The target is the iron-only hydrogenase system regulator from Anaerotruncus colihominis, possibly a single domain of it.

Target sequence: MDTRIALIGIIVEEPSAADRINAVLHEYAPYIVGRMGIPYRQKEVCIISVVIDAPGDLISALSGKLGMLGGVSIKTVYSKVPAGKDPGACAG

Starting binder sequence: SLARLLLQKRVIRGFLRAFEALLISIVKNIKDPGYRIPAWVEVRPRVVSERQMRRLGRRIKRRLKKLAKVKPKVEVGKDSVKLELEVEIKR

This is the structural model for those sequences.
Amino acid sequence: MDTRIALIGIIVEEPSAADRINAVLHEYAPYIVGRMGIPYRQKEVCIISVVIDAPGDLISALSGKLGMLGGVSIKTVYSKVPAGKDPGACAG
Amino acid sequence: SLARLLLQKRVIRGFLRAFEALLISIVKNIKDPGYRIPAWVEVRPRVVSERQMRRLGRRIKRRLKKLAKVKPKVEVGKDSVKLELEVEIKR
Repeated sequence: MDTRIALIGIIVEEPSAADRINAVLHEYAPYIVGRMGIPYRQKEVCIISVVIDAPGDLISALSGKLGMLGGVSIKTVYSKVPAGKDPGACAG
Repeated sequence: SLARLLLQKRVIRGFLRAFEALLISIVKNIKDPGYRIPAWVEVRPRVVSERQMRRLGRRIKRRLKKLAKVKPKVEVGKDSVKLELEVEIKR
């Protein structure tokens, strides 16, 4: 079964959306490699980032579900190379 | 496969570096000295032993401790390592 790595950036603009985001992410927990949350008080948002390793259809489904939630903005970036590539931009 | 495990390790390391960099960037933009930023990160490595999980938890804590005035809280579970920290804005 072929899987892809994707990075999902989530900007939470309404505090009430946090519980809905977490419920959606819980459905995909076995595929989530990592997740993080940082509040950014000056703009009254929360930043959530998720790395997922799953079949492409599952990643698209997750992105779609998150995109339908009110009070959030999301962007999904897919890996072009499934293995062996060092994401040097993150390493600094 | 072994190649997939090595890729996962590199992805997790990069994700943790991105967390650190983002946190530092946000701290630079806050103008309220003494404010504490509650942040968290969770990683879920696949197919690792409990001993390897504990080692990962210690490594993450050691790395991110430098950002926090207060010791980070690390929870090592069966399938995940979660770290919570508060970064305090200094003068």

Nothing here is measured in the lab: the structures and the effect of each mutation are all computed predictions.

## Mutant 1: position 26

The first mutation puts valine in place of Ile26, a residue on the binder's first helix that packs against the target's Ile38 and Tyr40. The mutant ranks far higher than the starting design and becomes the current lead.

Valine keeps both partners. Further along the helix, binder Arg4 now rests against target Thr3, and binder Gln8 meets target Val33 and hydrogen-bonds to Asp53. Losing a methyl group may let the whole helix settle better.

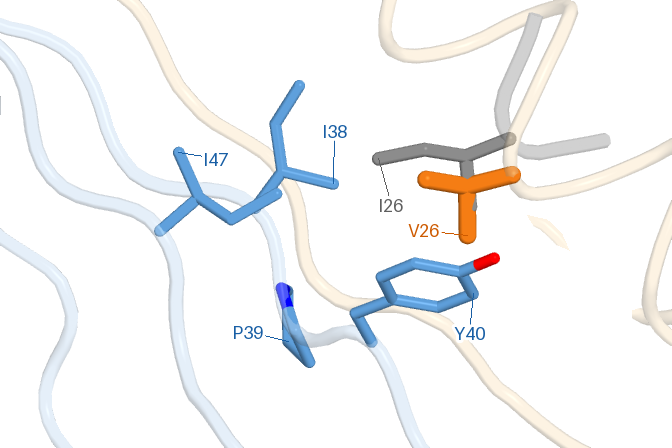
Valine in place of Ile26 near target Ile38 and Tyr40, with the old side chain gray, the new one orange and target residues blue. These views use one predicted model apiece and draw its polar contacts as dashes; only those that persist from model to model count as bonds in the text.

## Mutant 2: position 7

Arginine goes in place of the binder's Leu7, a helix residue touching target Ile5. Predicted binding is unchanged, and the lead stays.

Arginine still reaches Ile5, probably with its hydrocarbon stem. Binder Arg4 loses target Thr3 while binder Ile30 picks up target Tyr40, and such shifts may cancel out.

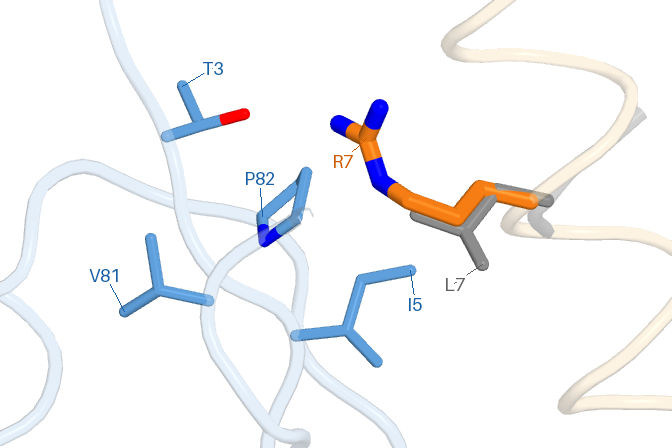
Arginine in place of Leu7, with target Thr3, Ile5 and Pro82.

## Mutant 3: position 47

This mutant has alanine in place of Val47, a binder loop residue lying against target Val33. The result is a predicted loss.

Alanine makes no lasting contact with the target, and binder Arg4 also loses its salt bridge to target Asp53. A lone methyl group seems too short to cover Val33.

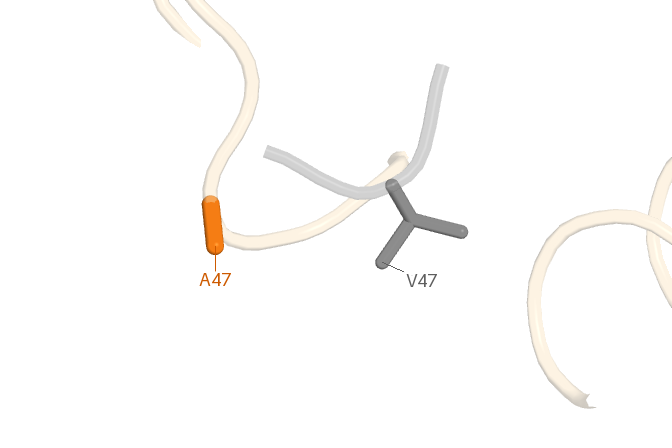
Alanine in place of Val47, with the old binder overlaid on the new pose and no target residue near enough to draw.

## Mutant 4: position 12

Glutamate is tried in place of Ile12, which extends from the binder's helix to target Val33 and Val51. The modelled interaction gets much weaker.

Glutamate touches only Val33, and binder Arg4 and Gln8 lose their contacts with target Thr3 and Val33, respectively. The likely cost is a charged group pushed against a nonpolar patch, where nothing makes up for the water it sheds.

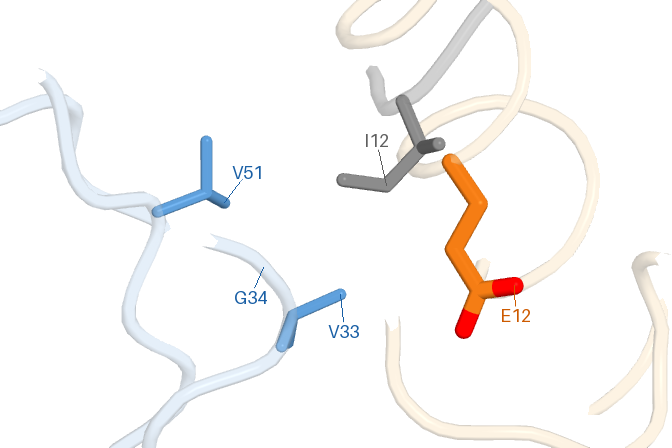
Glutamate in place of Ile12, beside target Val33, Gly34 and Val51.

## Mutant 5: position 4

Lysine goes in place of the binder's Arg4. Near the start of the helix, this arginine packs against and hydrogen-bonds to target Thr3 and forms a salt bridge with Asp53. The mutant is less likely to bind, by the model.

Lysine keeps the charge but holds neither partner steadily. Arginine's longer reach and broad guanidinium group, with several hydrogen-bond donors, probably matter here.

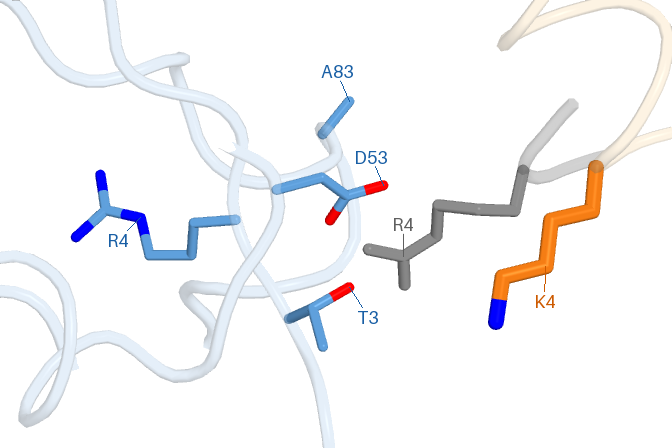
Lysine in place of Arg4, with target Thr3 and Asp53.

## Mutant 6: position 26

Next is tryptophan in place of Val26, the lead's helix contact with target Ile38 and Tyr40. It ranks lower, so valine stays.

Tryptophan touches the same pair, but binder Leu22 loses target Ile47 and binder Leu23 loses target Ile38. The large ring may prop the helix away from the surface, which fits valine also outranking isoleucine.

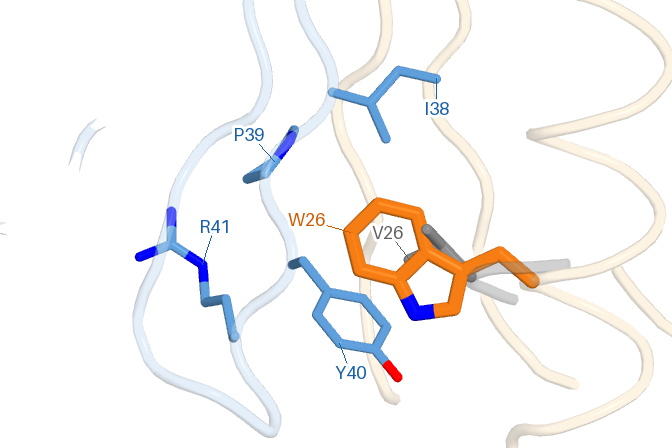
Tryptophan in place of Val26, near target Ile38 and Tyr40.

## Mutant 7: position 38

Isoleucine goes in place of Pro38, which sits on the binder's first strand against target Pro39. The ranking holds about level, and the mutation is not kept.

Isoleucine only grazes target Gly37 and Pro39, while neighboring binder Ala39 gains contact with target Ile38. The proline's packing appears minor or easily replaced.

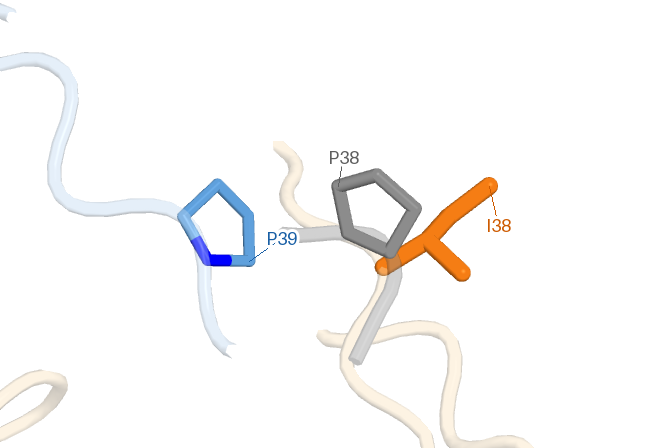
Isoleucine in place of Pro38, next to target Pro39.

## Mutant 8: position 35

On the same binder strand, tryptophan is tried in place of Tyr35, which lies against target Arg41. There is no clear predicted gain or loss.

Tryptophan keeps Arg41 and extends to target Gln42. Either ring can lie along an arginine, and extra area over these polar residues seems to add little.

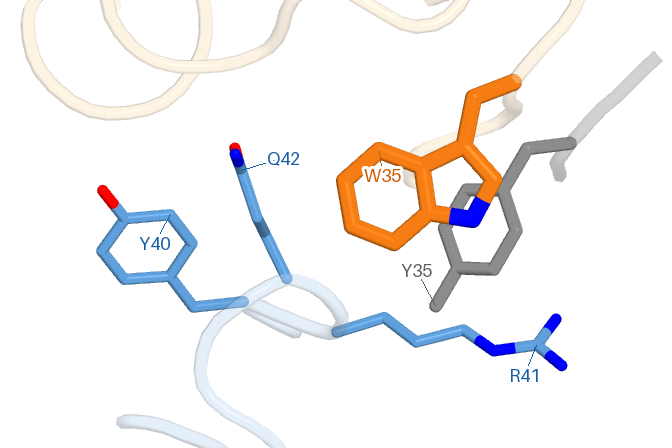
Tryptophan in place of Tyr35, with target Tyr40, Arg41 and Gln42.

## Mutant 9: position 40

This mutant carries tyrosine in place of the binder's Trp40, a strand residue that covers target Arg35, Met36 and Gly37 and shares a backbone hydrogen bond with Gly37. Predicted binding is essentially unchanged, so the lead keeps tryptophan.

Tyrosine preserves all of this and adds a hydrogen bond to Arg35. The backbone pairing and a flat ring may be what counts, with the new bond merely replacing one to water.

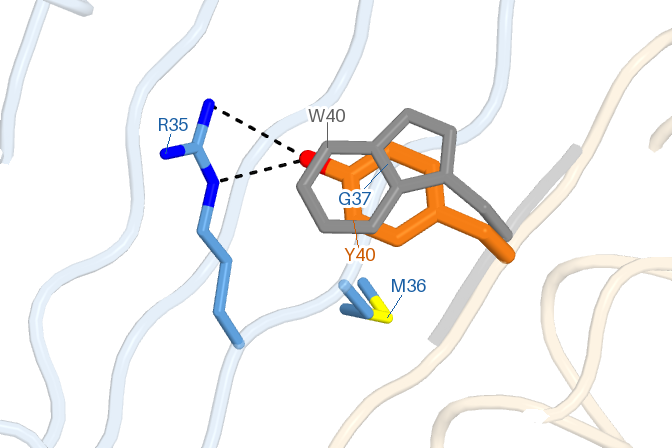
Tyrosine in place of Trp40, alongside target Arg35, Met36 and Gly37.

## Mutant 10: position 43

Tyrosine goes in place of Val43, a binder strand residue that only brushes target Val33 and Gly34. A large predicted loss follows.

Tyrosine packs against target Val33, Gly34 and Val51, but binder Phe15 loses target Gly34 and Arg35, and binder Gln8 loses Val33. The ring appears to intrude on surface that the helix already uses, gaining contacts at its neighbors' expense.

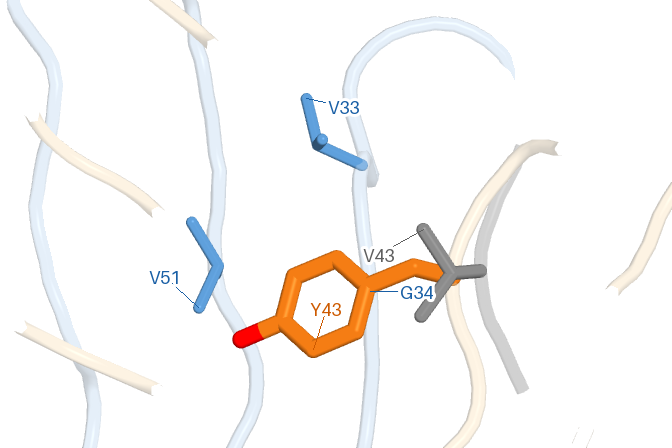
Tyrosine in place of Val43, with target Val33, Gly34 and Val51.

## Mutant 11: position 19

Methionine is tried in place of Phe19, which sits midway along the binder's helix against target Met36 and Ile38. The mutant ranks far lower.

The model cannot place this binder reliably, so there are no new contacts to interpret. One possibility is that a flexible methionine cannot fill the space as a broad, rigid ring does.

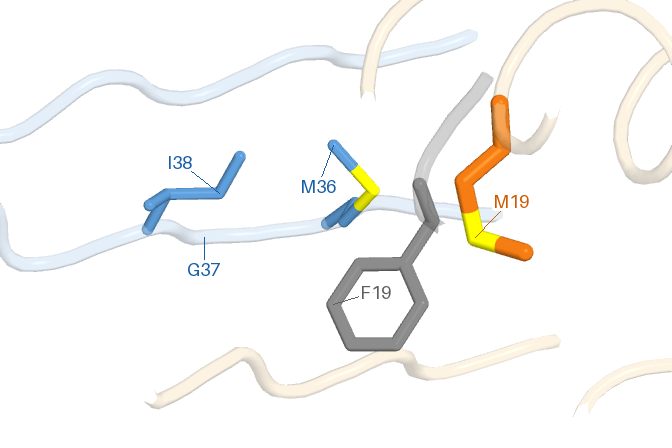
Methionine in place of Phe19, with target Met36, Gly37 and Ile38.

## Mutant 12: position 15

Tryptophan goes in place of the binder's Phe15, a helix residue that meets target Leu7, Gly34, Arg35, Met36, Ser49 and Val51. Predicted binding is improved, and this mutant, which also carries Val26, becomes the current lead.

Tryptophan keeps all those partners, adds target Val50 and hydrogen-bonds to Ser49. Target Gly34, having no side chain, probably leaves room for the larger ring, while the indole NH offers serine a partner that phenylalanine cannot.

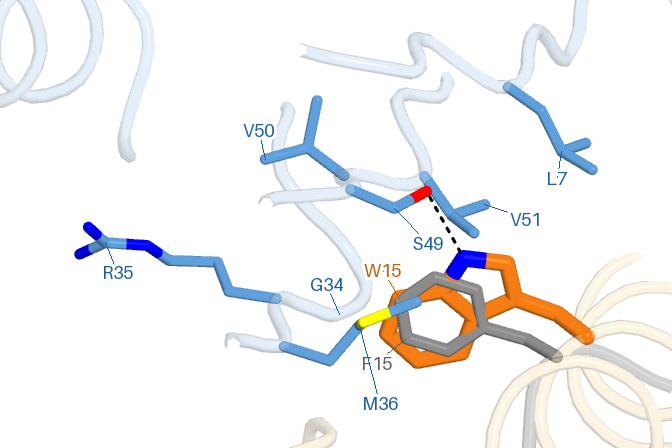
Tryptophan in place of Phe15, among target Leu7, Gly34, Met36, Ser49, Val50 and Val51.

## Mutant 13: position 11

Glutamine is tried in place of Val11, one turn earlier on the binder's helix and in contact with target Ile5. By the model, the mutant is far less likely to bind.

No dependable pose emerges, so contacts cannot explain the loss. A longer, polar side chain plausibly fits poorly against this hydrophobic part of the target.

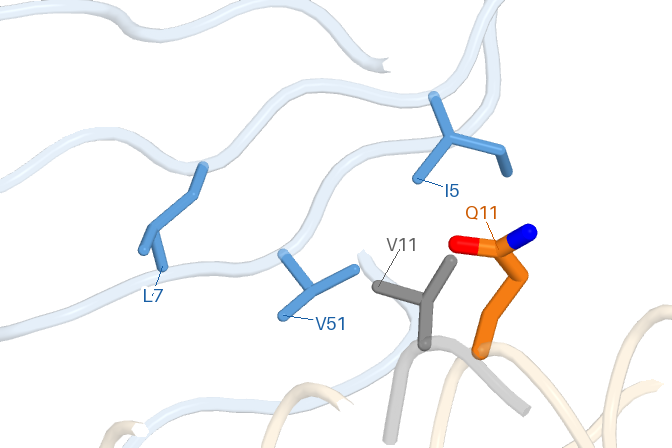
Glutamine in place of Val11, with target Ile5, Leu7 and Val51.

## Mutant 14: position 29

Aspartate goes in place of Asn29, at the end of the binder's helix and only lightly in touch with target Tyr40 and Gln42. The mutant ranks about even with the lead and is set aside.

Aspartate packs against Tyr40 and hydrogen-bonds to it. At the rim of the interface, competition from water probably makes that bond worth little.

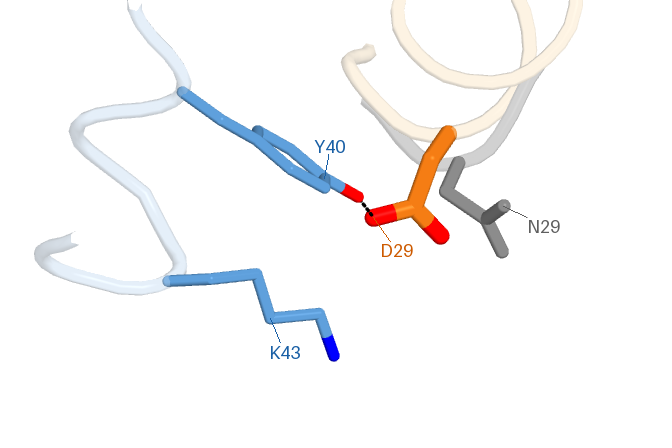
Aspartate in place of Asn29, near target Tyr40 and Lys43.

## Mutant 15: position 7

Arginine in place of the binder's Leu7 is tested again, now in the lead with Trp15, where the leucine touches target Ile5 and Pro82. The modelled interaction is about as strong as before.

This time arginine only skims target Thr3 and Ile5, and binder Ile37 regains contact with target Pro39. Leucine's packing here appears dispensable.

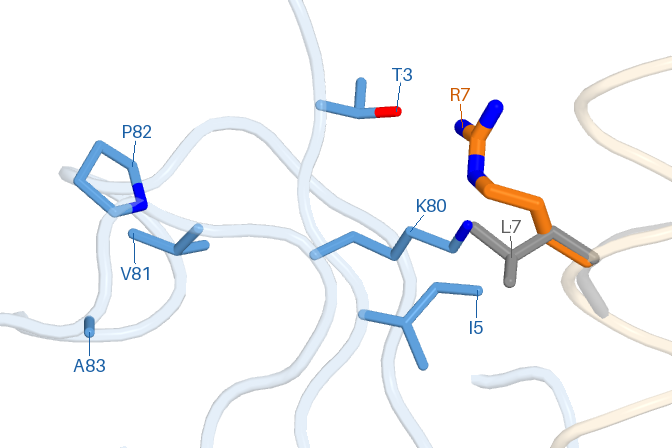
Arginine in place of Leu7, with target Thr3, Ile5, Lys80 and Pro82.

## Mutant 16: position 12

This mutant has leucine in place of Ile12, the binder helix residue against target Val33 and Val51. Predicted binding holds steady, and isoleucine stays.

Leucine keeps both valines. Binder Arg44 gains a hydrogen bond to the backbone of target Ala29, while binder Trp15 loses target Val50. Together with the glutamate result, this suggests that hydrophobicity matters more here than exact branching.

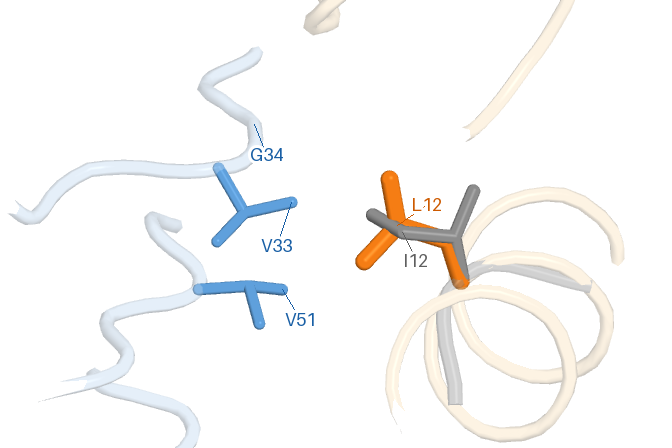
Leucine in place of Ile12, beside target Val33, Gly34 and Val51.

## Mutant 17: position 7

Methionine goes in place of the binder's Leu7, the helix contact with target Ile5 and Pro82. The ranking hardly moves.

Methionine retains Ile5 and lets go of Pro82. As with arginine, the position behaves like a tolerant edge of the interface.

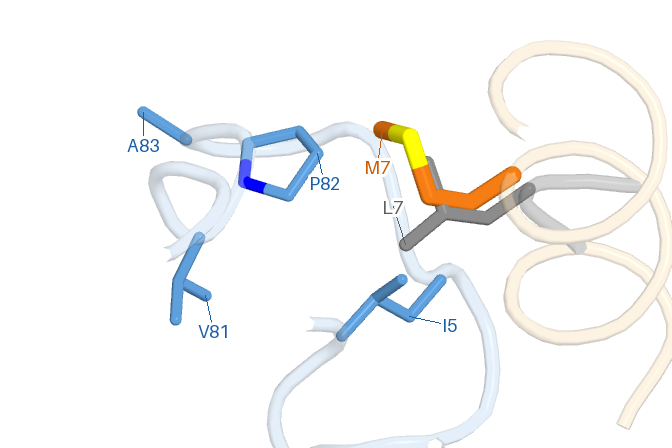
Methionine in place of Leu7, with target Ile5, Val81, Pro82 and Ala83.

## Mutant 18: position 22

Isoleucine is tried in place of Leu22, which reaches from the binder's helix to target Ile38 and Ile47. Predicted binding is unchanged, and the lead stands.

Isoleucine keeps Ile38 but no longer meets Ile47, suggesting that the latter contact contributes little by itself.

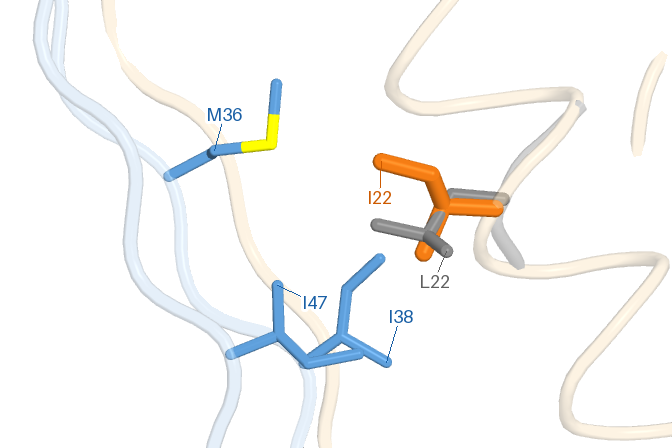
Isoleucine in place of Leu22, near target Met36, Ile38 and Ile47.

## Mutant 19: position 8

Leucine goes in place of Gln8, a binder helix residue that touches target Val33 and hydrogen-bonds to Asp53. The mutant ranks about the same as the lead and is not carried forward.

Leucine gives up the hydrogen bond but packs against target Ile5 as well as Val33, and binder Arg4 also reaches Ile5. The added packing may offset the lost polar contact.

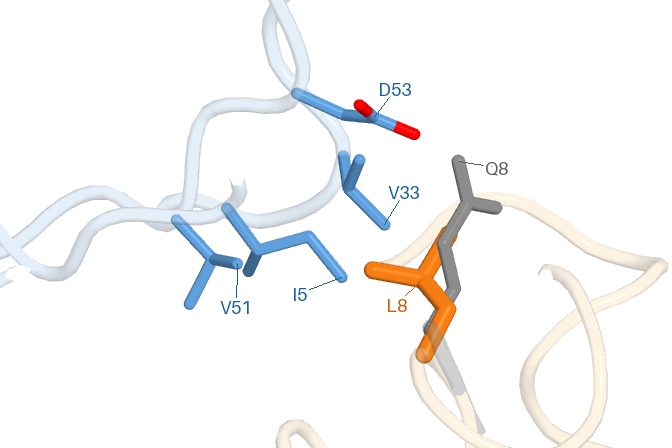
Leucine in place of Gln8, with target Ile5, Val33, Val51 and Asp53.

## The final design

The best design is mutant 12, with valine in place of Ile26 and tryptophan in place of Phe15. It ranks far higher than the starting binder, and its interface is predicted with confidence.

Final binder sequence: SLARLLLQKRVIRGWLRAFEALLISVVKNIKDPGYRIPAWVEVRPRVVSERQMRRLGRRIKRRLKKLAKVKPKVEVGKDSVKLELEVEIKR

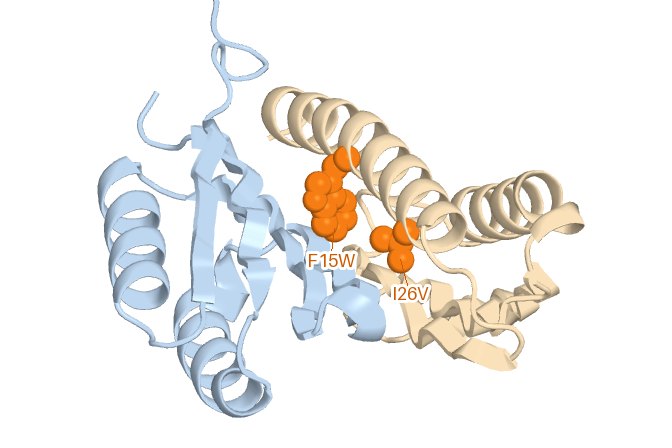
The final complex, with the target pale blue, the binder pale orange and the side chains that differ from the start as orange spheres.

## What the target wants from a binder

The predictions favor a helix laid across the target's largely hydrophobic strands. On the binder, they favor tryptophan at 15, over target Gly34 and bonded to Ser49; phenylalanine at 19, against target Met36 and Ile38; and a compact valine at 26, against target Ile38 and Tyr40. Valine at 11, isoleucine or leucine at 12, and valine at 47 cover the patch formed by target Ile5, Val33 and Val51. Arginine is preferred to lysine at 4, where it pairs with target Asp53.

Beside the helix, binder residues 40, 42 and 44 form backbone hydrogen bonds with target Gly37, Arg35 and Val33. Tryptophan or tyrosine serves equally at binder positions 35 and 40, and positions 7, 8, 22, 29 and 38 tolerate the substitutions tried.

The predictions disfavor glutamine at 11, glutamate at 12, methionine at 19, alanine at 47, and bulky rings at 26 or 43. Added contacts alone are a poor guide: a larger side chain is favored where it appears to fill available room, and disfavored where it displaces its neighbors from the target.